A tryptophan on an exposed strand is the landmark of this site on a leucine-rich repeat protein from Flavobacteriaceae. The starting design, a 68-residue minibinder, gathers several hydrophobic side chains around it.

Target sequence: MKNPVLITFLIFVCSCEPNHLFKDLENQEQVFIELSKYGLEDIPKEVGQLKNAKKLEIYVDSVEGWTIYPPLSAMDQYIDEPPFRTIPSELLELEGLEQLTLYDLDIKTLPEDLYRLQNLEYLDLSMNKLTVSKEIAKLNKLRKLKCVELFGNRINKLELEKWRKENPNLQIRYGDE

Starting binder: MPFADLSDLNFKDLEAALAFLREVVEEAGARIVEVKPVGDRIDVTVKSPDGPPEIFYLIPNRAFHRRR

Modelled complex:
Amino acid sequence: MKNPVLITFLIFVCSCEPNHLFKDLENQEQVFIELSKYGLEDIPKEVGQLKNAKKLEIYVDSVEGWTIYPPLSAMDQYIDEPPFRTIPSELLELEGLEQLTLYDLDIKTLPEDLYRLQNLEYLDLSMNKLTVSKEIAKLNKLRKLKCVELFGNRINKLELEKWRKENPNLQIRYGDE
Amino acid sequence: MPFADLSDLNFKDLEAALAFLREVVEEAGARIVEVKPVGDRIDVTVKSPDGPPEIFYLIPNRAFHRRR
């Protein structure tokens, strides 16, 4: 029973059809994804199916209420616990995106190829686990970026004020108003 | 430090969040000196006897504002 061609054929047939997890959203220009409604723990690679999206928002669930967030001076006392989510490379295929919001998703690092989102004008990364100073170089490669929302991440105030001074056309929002 | 743990709590409405923060602030010997709306959040400036003013942020859960 040494016929690898049959096994190979069955594997290819089983993998020919992509998963259309977001079929109902594929024609939308403004897309809102609640991960818990899909039973998802992570941002799925199927977000790459959203080829018409200009505005994409991803969040875990809809929980009514309010949160108290401490002063920036208290952030050094936090210990961030894994697991952390990542931005899948398939999201970066959505080169037509103009607005991206990834709320409270436990994201610790931005992908090195974030620059592929060359039409991005608005990026909201609020309430994640970023050490923002380590991500500035990646964010600076977003040539059309007009506003970045960074509230609720780890902020070094002196480094962010230097960043603002070096980038006067970028609105950098981190809670200092 | 109790302030560092506040972000793990969820409050049903703004009144509950503010009442809890006021209680924590007063128990620490500090006082609220300003409550200021900033967009969708509320900035609460707190002054302790021994330090500069600090700002606590009351944040509506984001998904609540994004239901469509």

That tryptophan is target W66, and its strand runs through T67, I68 and Y69. Binder S7 and F11 make backbone hydrogen bonds to I68 and W66, while Y57 and I59, on the binder's third strand, pair with Y69 and T67. The binder's second helix adds a salt bridge from R62 to target D124.

All structures and effects on binding described here are computed, not measured. Each variant is built on and compared with the baseline, the best design up to that point.

## Variant 1: I59L

I59L is evaluated for its effect on binding, and the predicted call is favorable. This third-strand residue keeps its backbone pairing with target T67, while its side chain moves from target F151 to Y69. Binder R41 takes up contact with F151, and binder F64 settles against target S62 and V63, although binder R67 loses its salt bridge to target E64. Leucine branches farther from the backbone than isoleucine, which may suit this aromatic patch better. I59L enters the baseline.

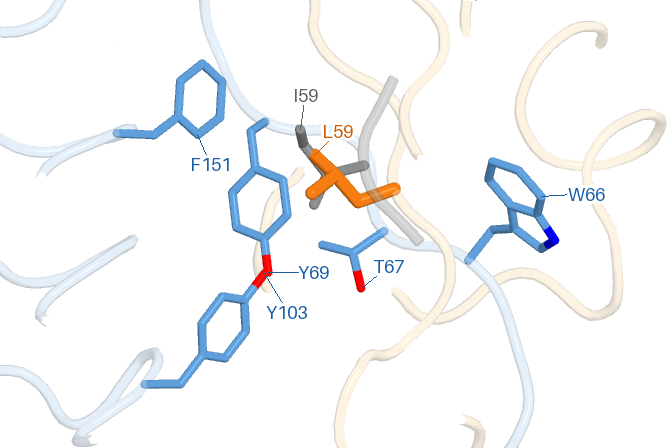
I59L beside target T67, Y69 and F151, with the old side chain in gray, the new one in orange and target residues in blue. Only one of the repeated predictions is pictured each time, with dashes for its possible hydrogen bonds; some don't hold up in repeat predictions, and the text doesn't count them.

## Variant 2: R67M

For R67M, the predicted call is reduced binding. In the baseline, this second-helix arginine rests on target F32, close to the like charge of target K37. Methionine removes that repulsion but finds no lasting contact of its own. Binder A63 also leaves target Y59, and binder F64 leaves target S62 and V63. The arginine probably helps seat the helix despite the nearby lysine, and it stays.

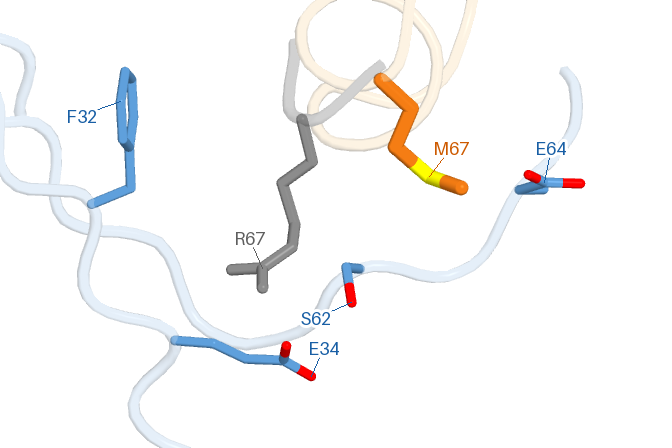
R67M with target F32, E34, S62 and E64.

## Variant 3: N10P

The modelled outcome of N10P is a less stable complex. Binder N10, in the loop before the first helix, hydrogen-bonds to the backbone of target E64. Proline has no hydrogen-bond donor and only grazes target W66. New contacts appear elsewhere, including a salt bridge from binder R62 to target E57, but binder A63 and F64 lose the same packing as with R67M. The missing bond and a stiffer loop are both plausible costs. N10 is kept.

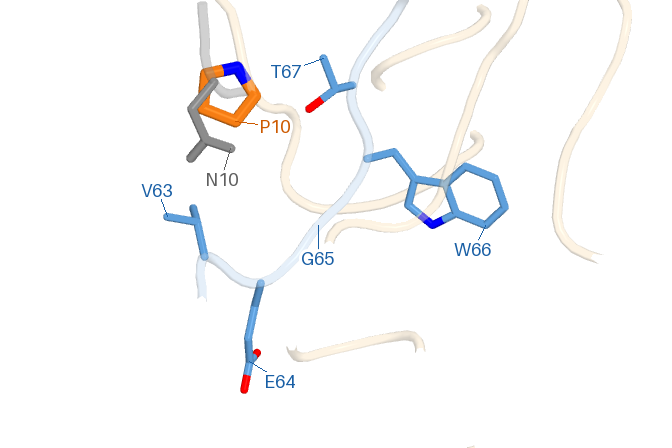
N10P beside the target segment from V63 to T67.

## Variant 4: N61M

N61M pushes predicted binding downward. Binder N61 links the third strand to the second helix and hydrogen-bonds to target T67 and the backbone of V63. Methionine keeps the backbone pairing with target G65 and lies along V63 through T67, but it gives up those two polar contacts. The pose shifts, and binder R62 loses both target Y103 and its salt bridge to D124. Broader packing appears to be a poor substitute for an amide that orients this junction, so N61 remains.

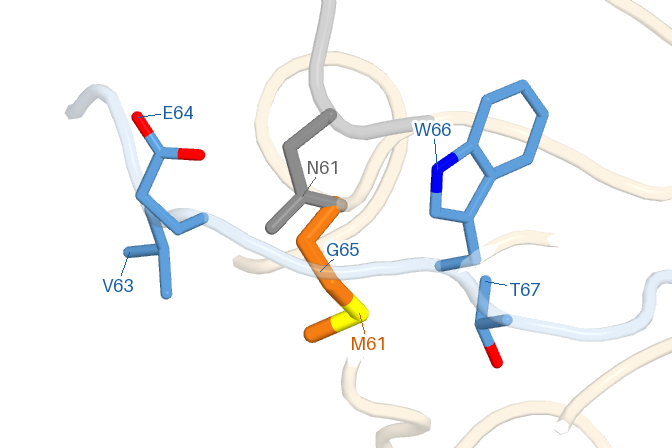
N61M with target V63, E64, G65, W66 and T67.

## Variant 5: F64K

For this binder, F64K is expected to hinder binding. The phenylalanine, on the second helix, covers the target loop formed by S62, V63 and E64. Lysine holds no stable contact, even with that glutamate available, and binder R41 comes away from target F151. The loop seems to offer a surface for a ring more than a partner for a charge. The baseline keeps F64.

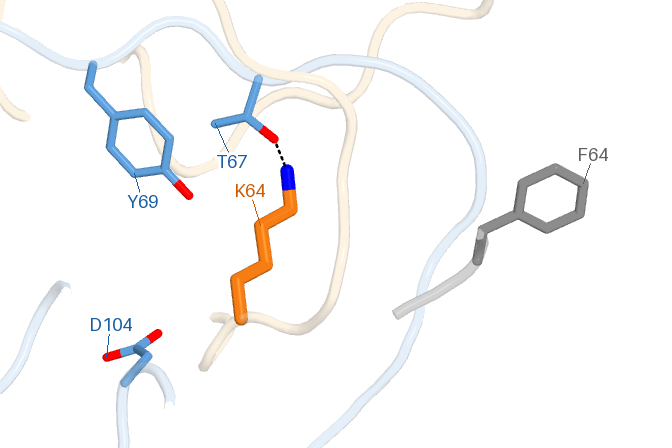
F64K, with the old binder overlaid on the new pose and target T67, Y69 and D104 drawn.

## Variant 6: D13T/S48A/Y57H/A63G

With D13T/S48A/Y57H/A63G, the modelled association with the target seems to deteriorate. The two loop mutations alter little: binder residue 13 skims target W66 either way, and residue 48 stays off the interface. On the third strand, H57 retains the backbone pairing with target Y69 and the contact with F151, but trades P71 and L72 for packing on Y69 and G175 and a hydrogen bond to the G175 backbone.

In the second helix, G63 replaces alanine's packing on target F32, Y59 and S62 with a backbone hydrogen bond to S62. Binder F11 and L58 also lose target W66. Thinner hydrophobic packing could explain the decline, but no single mutation can be blamed. None is carried forward.

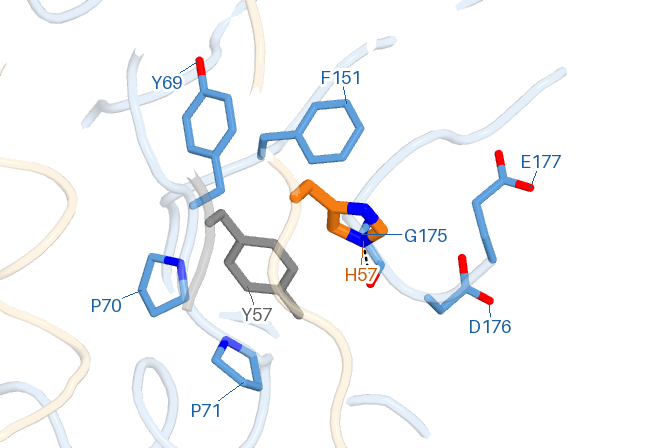
Y57H among target Y69, P70, P71, F151 and G175.

## Variant 7: F64R

F64R receives an unfavorable call for predicted binding. Like lysine, arginine surrenders the ring's contacts with target S62, V63 and E64 and settles nowhere else. Binder R66 also loses its salt bridge to target E57, though it escapes the like charge of K55. Two positive side chains now behave alike, which strengthens the inference that this position needs packing. F64 stays.

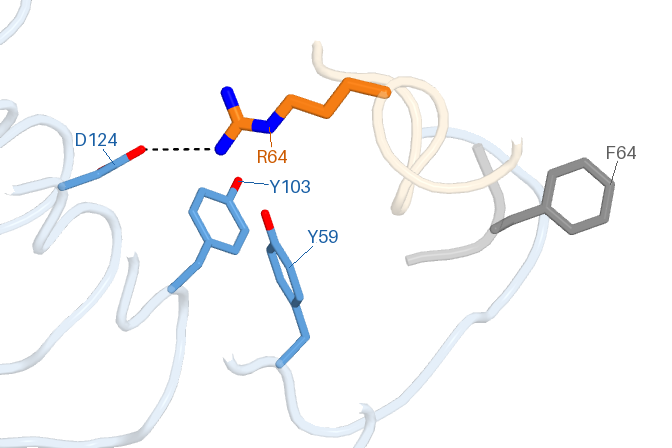
F64R, with the old binder overlaid on the new pose and target Y59, Y103 and D124 drawn.

## Variant 8: I55T/F56Y/L58I/H65L

The prediction for I55T/F56Y/L58I/H65L is enhanced binding. Three of the mutations lie on the third strand, and each keeps its partners. Binder T55 brushes target P70, P71 and L72, Y56 rests on P70 and P71, and I58 sits against W66 and I68. Binder residue 65, on the second helix, has no regular contact before or after, and binder I42 loses target W66.

The contacts do not explain the gain, and it cannot be assigned to any one mutation. All four join I59L in the baseline.

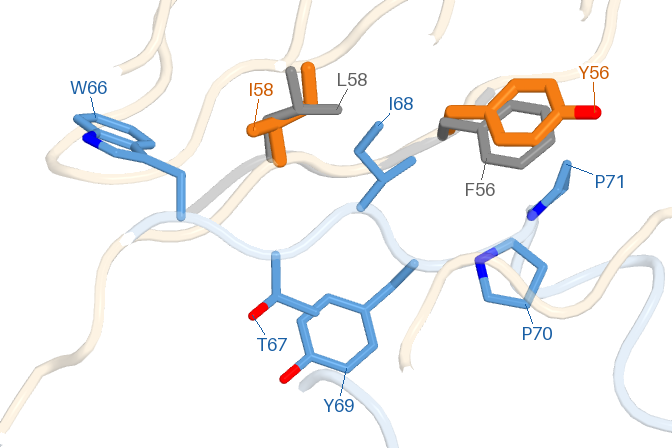
F56Y and L58I along the target segment from W66 to P71.

## Variant 9: Y56W

The computed outcome of Y56W is a strongly destabilized complex. Tryptophan keeps the tyrosine's contacts with target P70 and P71 and spreads onto I68 and Y69. Farther along the binder strand, however, I58 loses target I68 and L59 loses target M127, while binder N61 rearranges its hydrogen bonds. Aromatic rings often pack well on proline, and both phenylalanine and tyrosine are accommodated here. The larger indole may lift its neighbors out of place. Y56 is retained.

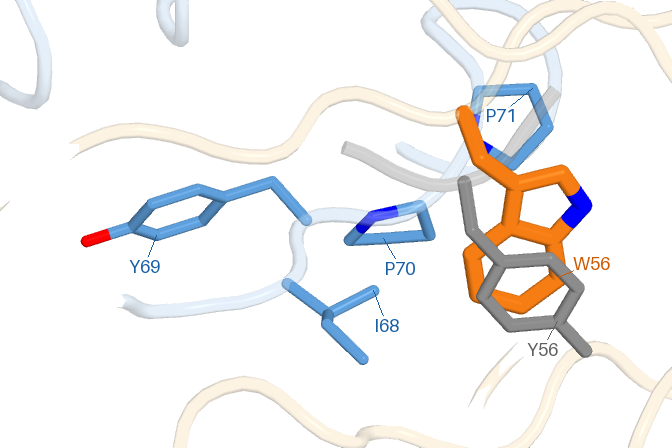
Y56W with target I68, Y69, P70 and P71.

## Variant 10: L14Y/Y57W/R66M/R67N

L14Y/Y57W/R66M/R67N pushes predicted binding sharply downward. Binder Y14, on the first helix, still touches target W66. Binder W57 keeps its backbone pairing and target F151, but moves from P71 and L72 toward Y69 and G175, much as histidine does.

On the second helix, M66 touches target E57 and Y59 without the former salt bridge to E57, and N67 gives up target F32 and the salt bridge that R67 makes to E34 in this baseline. Binder S7 also loses its backbone pairing with target I68. A new bridge from binder R62 to target E57 apparently does not compensate, though the four mutations cannot be separated. The baseline is unchanged.

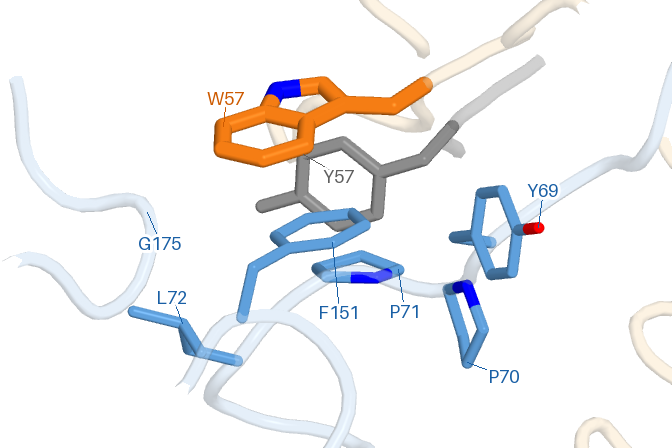
Y57W among target Y69, P71, L72, F151 and G175.

## Variant 11: R68Q

For this binder, R68Q is predicted to help binding. Neither side chain at the binder's C-terminus has a steady partner on the target. Elsewhere, binder Y57 loses packing on target P71, and binder R66 loses packing on target E57, so the contacts offer no explanation. Trimming positive charge from an arginine-rich tail might help, but that is conjecture. R68Q joins the baseline.

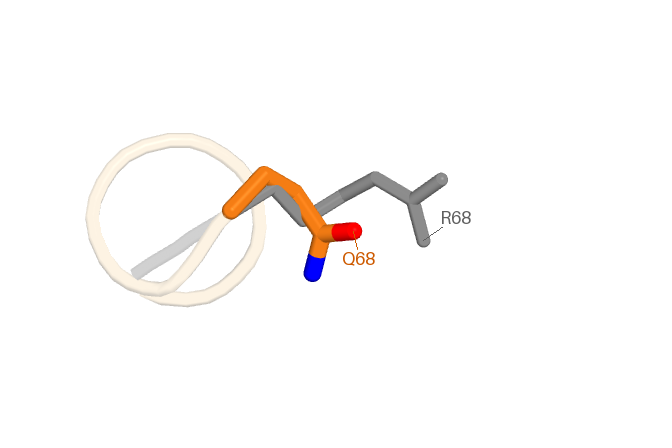
R68Q, with no target residue near enough to draw.

## Variant 12: N10T/F11R/R62P/F64Y

With N10T/F11R/R62P/F64Y, the computed association seems to deteriorate severely. Binder T10 loses the hydrogen bonds to the backbone of target E64 and W66. Binder R11 loses both the backbone pairing with W66 and the packing on W66 and I68, and binder F3, D5 and L6 shed contacts as well.

On the second helix, P62 still touches target Y59 and Y103 but cannot form the salt bridge to D124, while Y64 slides from target S62 and V63 toward G65, keeping E64. Release of the N-terminal loop is a likely contributor, although no mutation is isolated. All four are set aside.

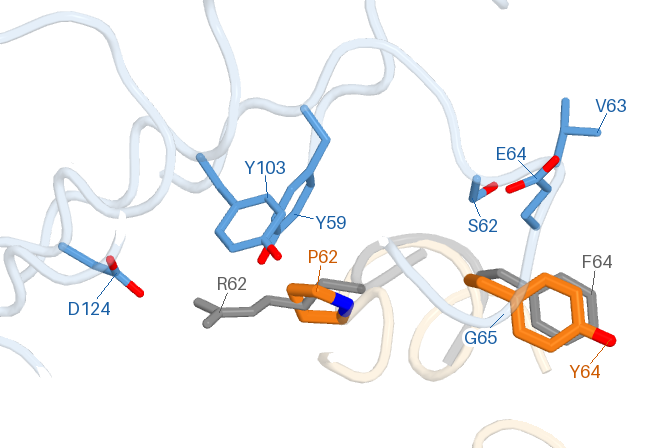
F64Y and R62P with target Y59, S62 through G65, Y103 and D124.

## Variant 13: F11I

F11I is evaluated alone, and the predicted call is strongly unfavorable. Isoleucine preserves the backbone pairing with target W66 and the contact with I68, but no longer packs against the tryptophan. Binder N10 loses its bond to the W66 backbone, and binder I58 leaves target I68. Hydrophobicity alone appears insufficient, and the reach and flat face of the ring probably matter. The loss of contact by R11 fits that reading. F11 stays.

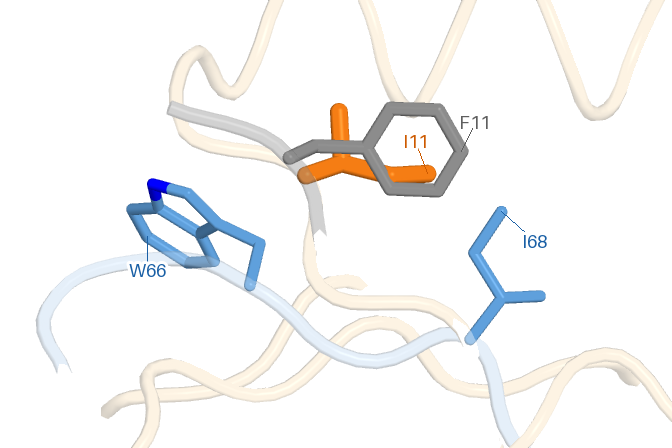
F11I with target W66 and I68.

## Variant 14: F64E

For F64E, the predicted call is weaker binding. Unlike lysine and arginine, glutamate stays in contact, hydrogen-bonding to the backbone of target G65 and touching G65 and W66. It abandons the ring's patch on target S62 and V63, however, and brings a negative charge near target E64. Repulsion may add to the cost, but lost packing is the feature shared by all three charged replacements. F64 is kept.

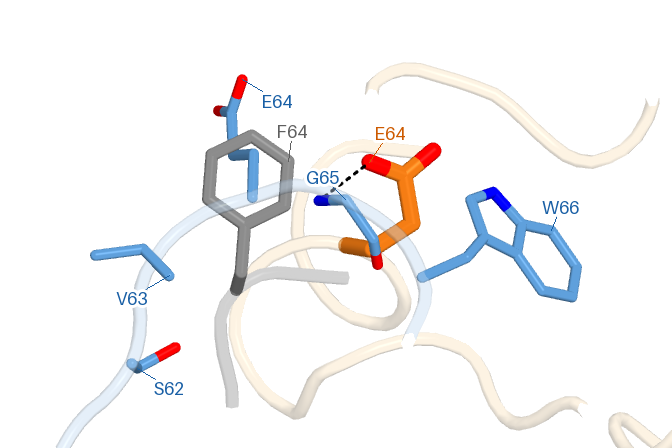
F64E beside the target segment from S62 to W66.

## Variant 15: D40P

The modelled outcome of D40P is a much less stable complex. This loop residue, just before the binder's second strand, has only glancing contact with target W66 in either form. Binder N61 loses a hydrogen bond to target D61, and both N61 and F64 leave target S62. Local contacts do not account for so large a drop; proline may distort the binder's own turn. D40 is retained.

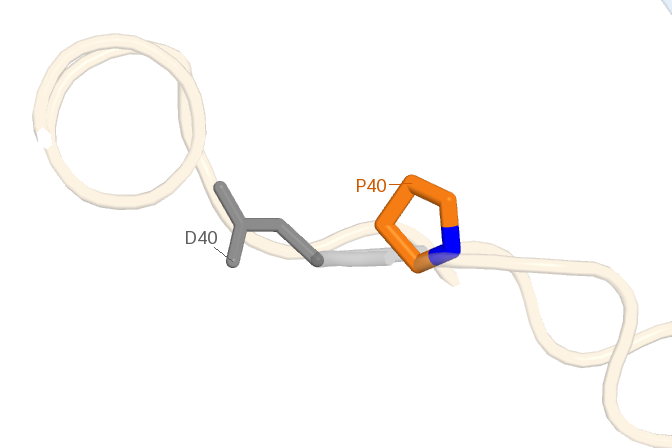
D40P, with no target residue close enough to be shown.

## The resulting design

The best design is variant 11, which carries I55T/F56Y/L58I/I59L/H65L/R68Q relative to the start. Its predicted binding is far better than that of the starting design, and its interface is modelled with confidence.

Final binder: MPFADLSDLNFKDLEAALAFLREVVEEAGARIVEVKPVGDRIDVTVKSPDGPPETYYILPNRAFLRRQ

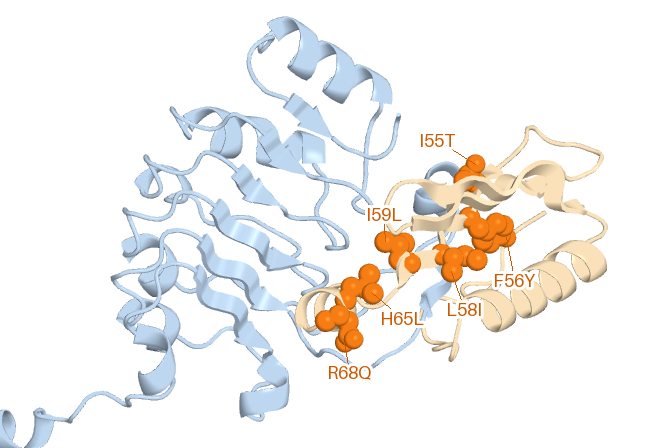
The whole final complex, with the target in pale blue, the binder in pale orange and side chains that differ from the start as orange spheres.

## What the target wants

The predictions favor a binder that pairs with the target strand from W66 to Y69 through the backbones of binder residues 7, 11, 57 and 59, and covers it with closely fitted hydrophobic side chains. Phenylalanine is preferred at binder position 11, against target W66 and I68, and leucine is preferred to isoleucine at 59, against target Y69 and F151. Binder position 56 suits a single aromatic ring over target P70 and P71. Binder Y57 and I58 are sensible to keep, though they are varied only in combinations.

Around the target loop from D61 to G65, the models favor hydrogen-bonding asparagines at binder positions 10 and 61 and phenylalanine at 64. Binder R62, R66 and R67 meet target D124, E57 and E34 respectively, with only R67 tested alone. At the binder's terminal position 68, glutamine is preferred to arginine.

On the binder, the predictions argue against charge of either sign at 64, methionine at 61 or 67, and proline at 10. The single mutations most strongly disfavored are isoleucine at 11, tryptophan at 56 and proline at 40.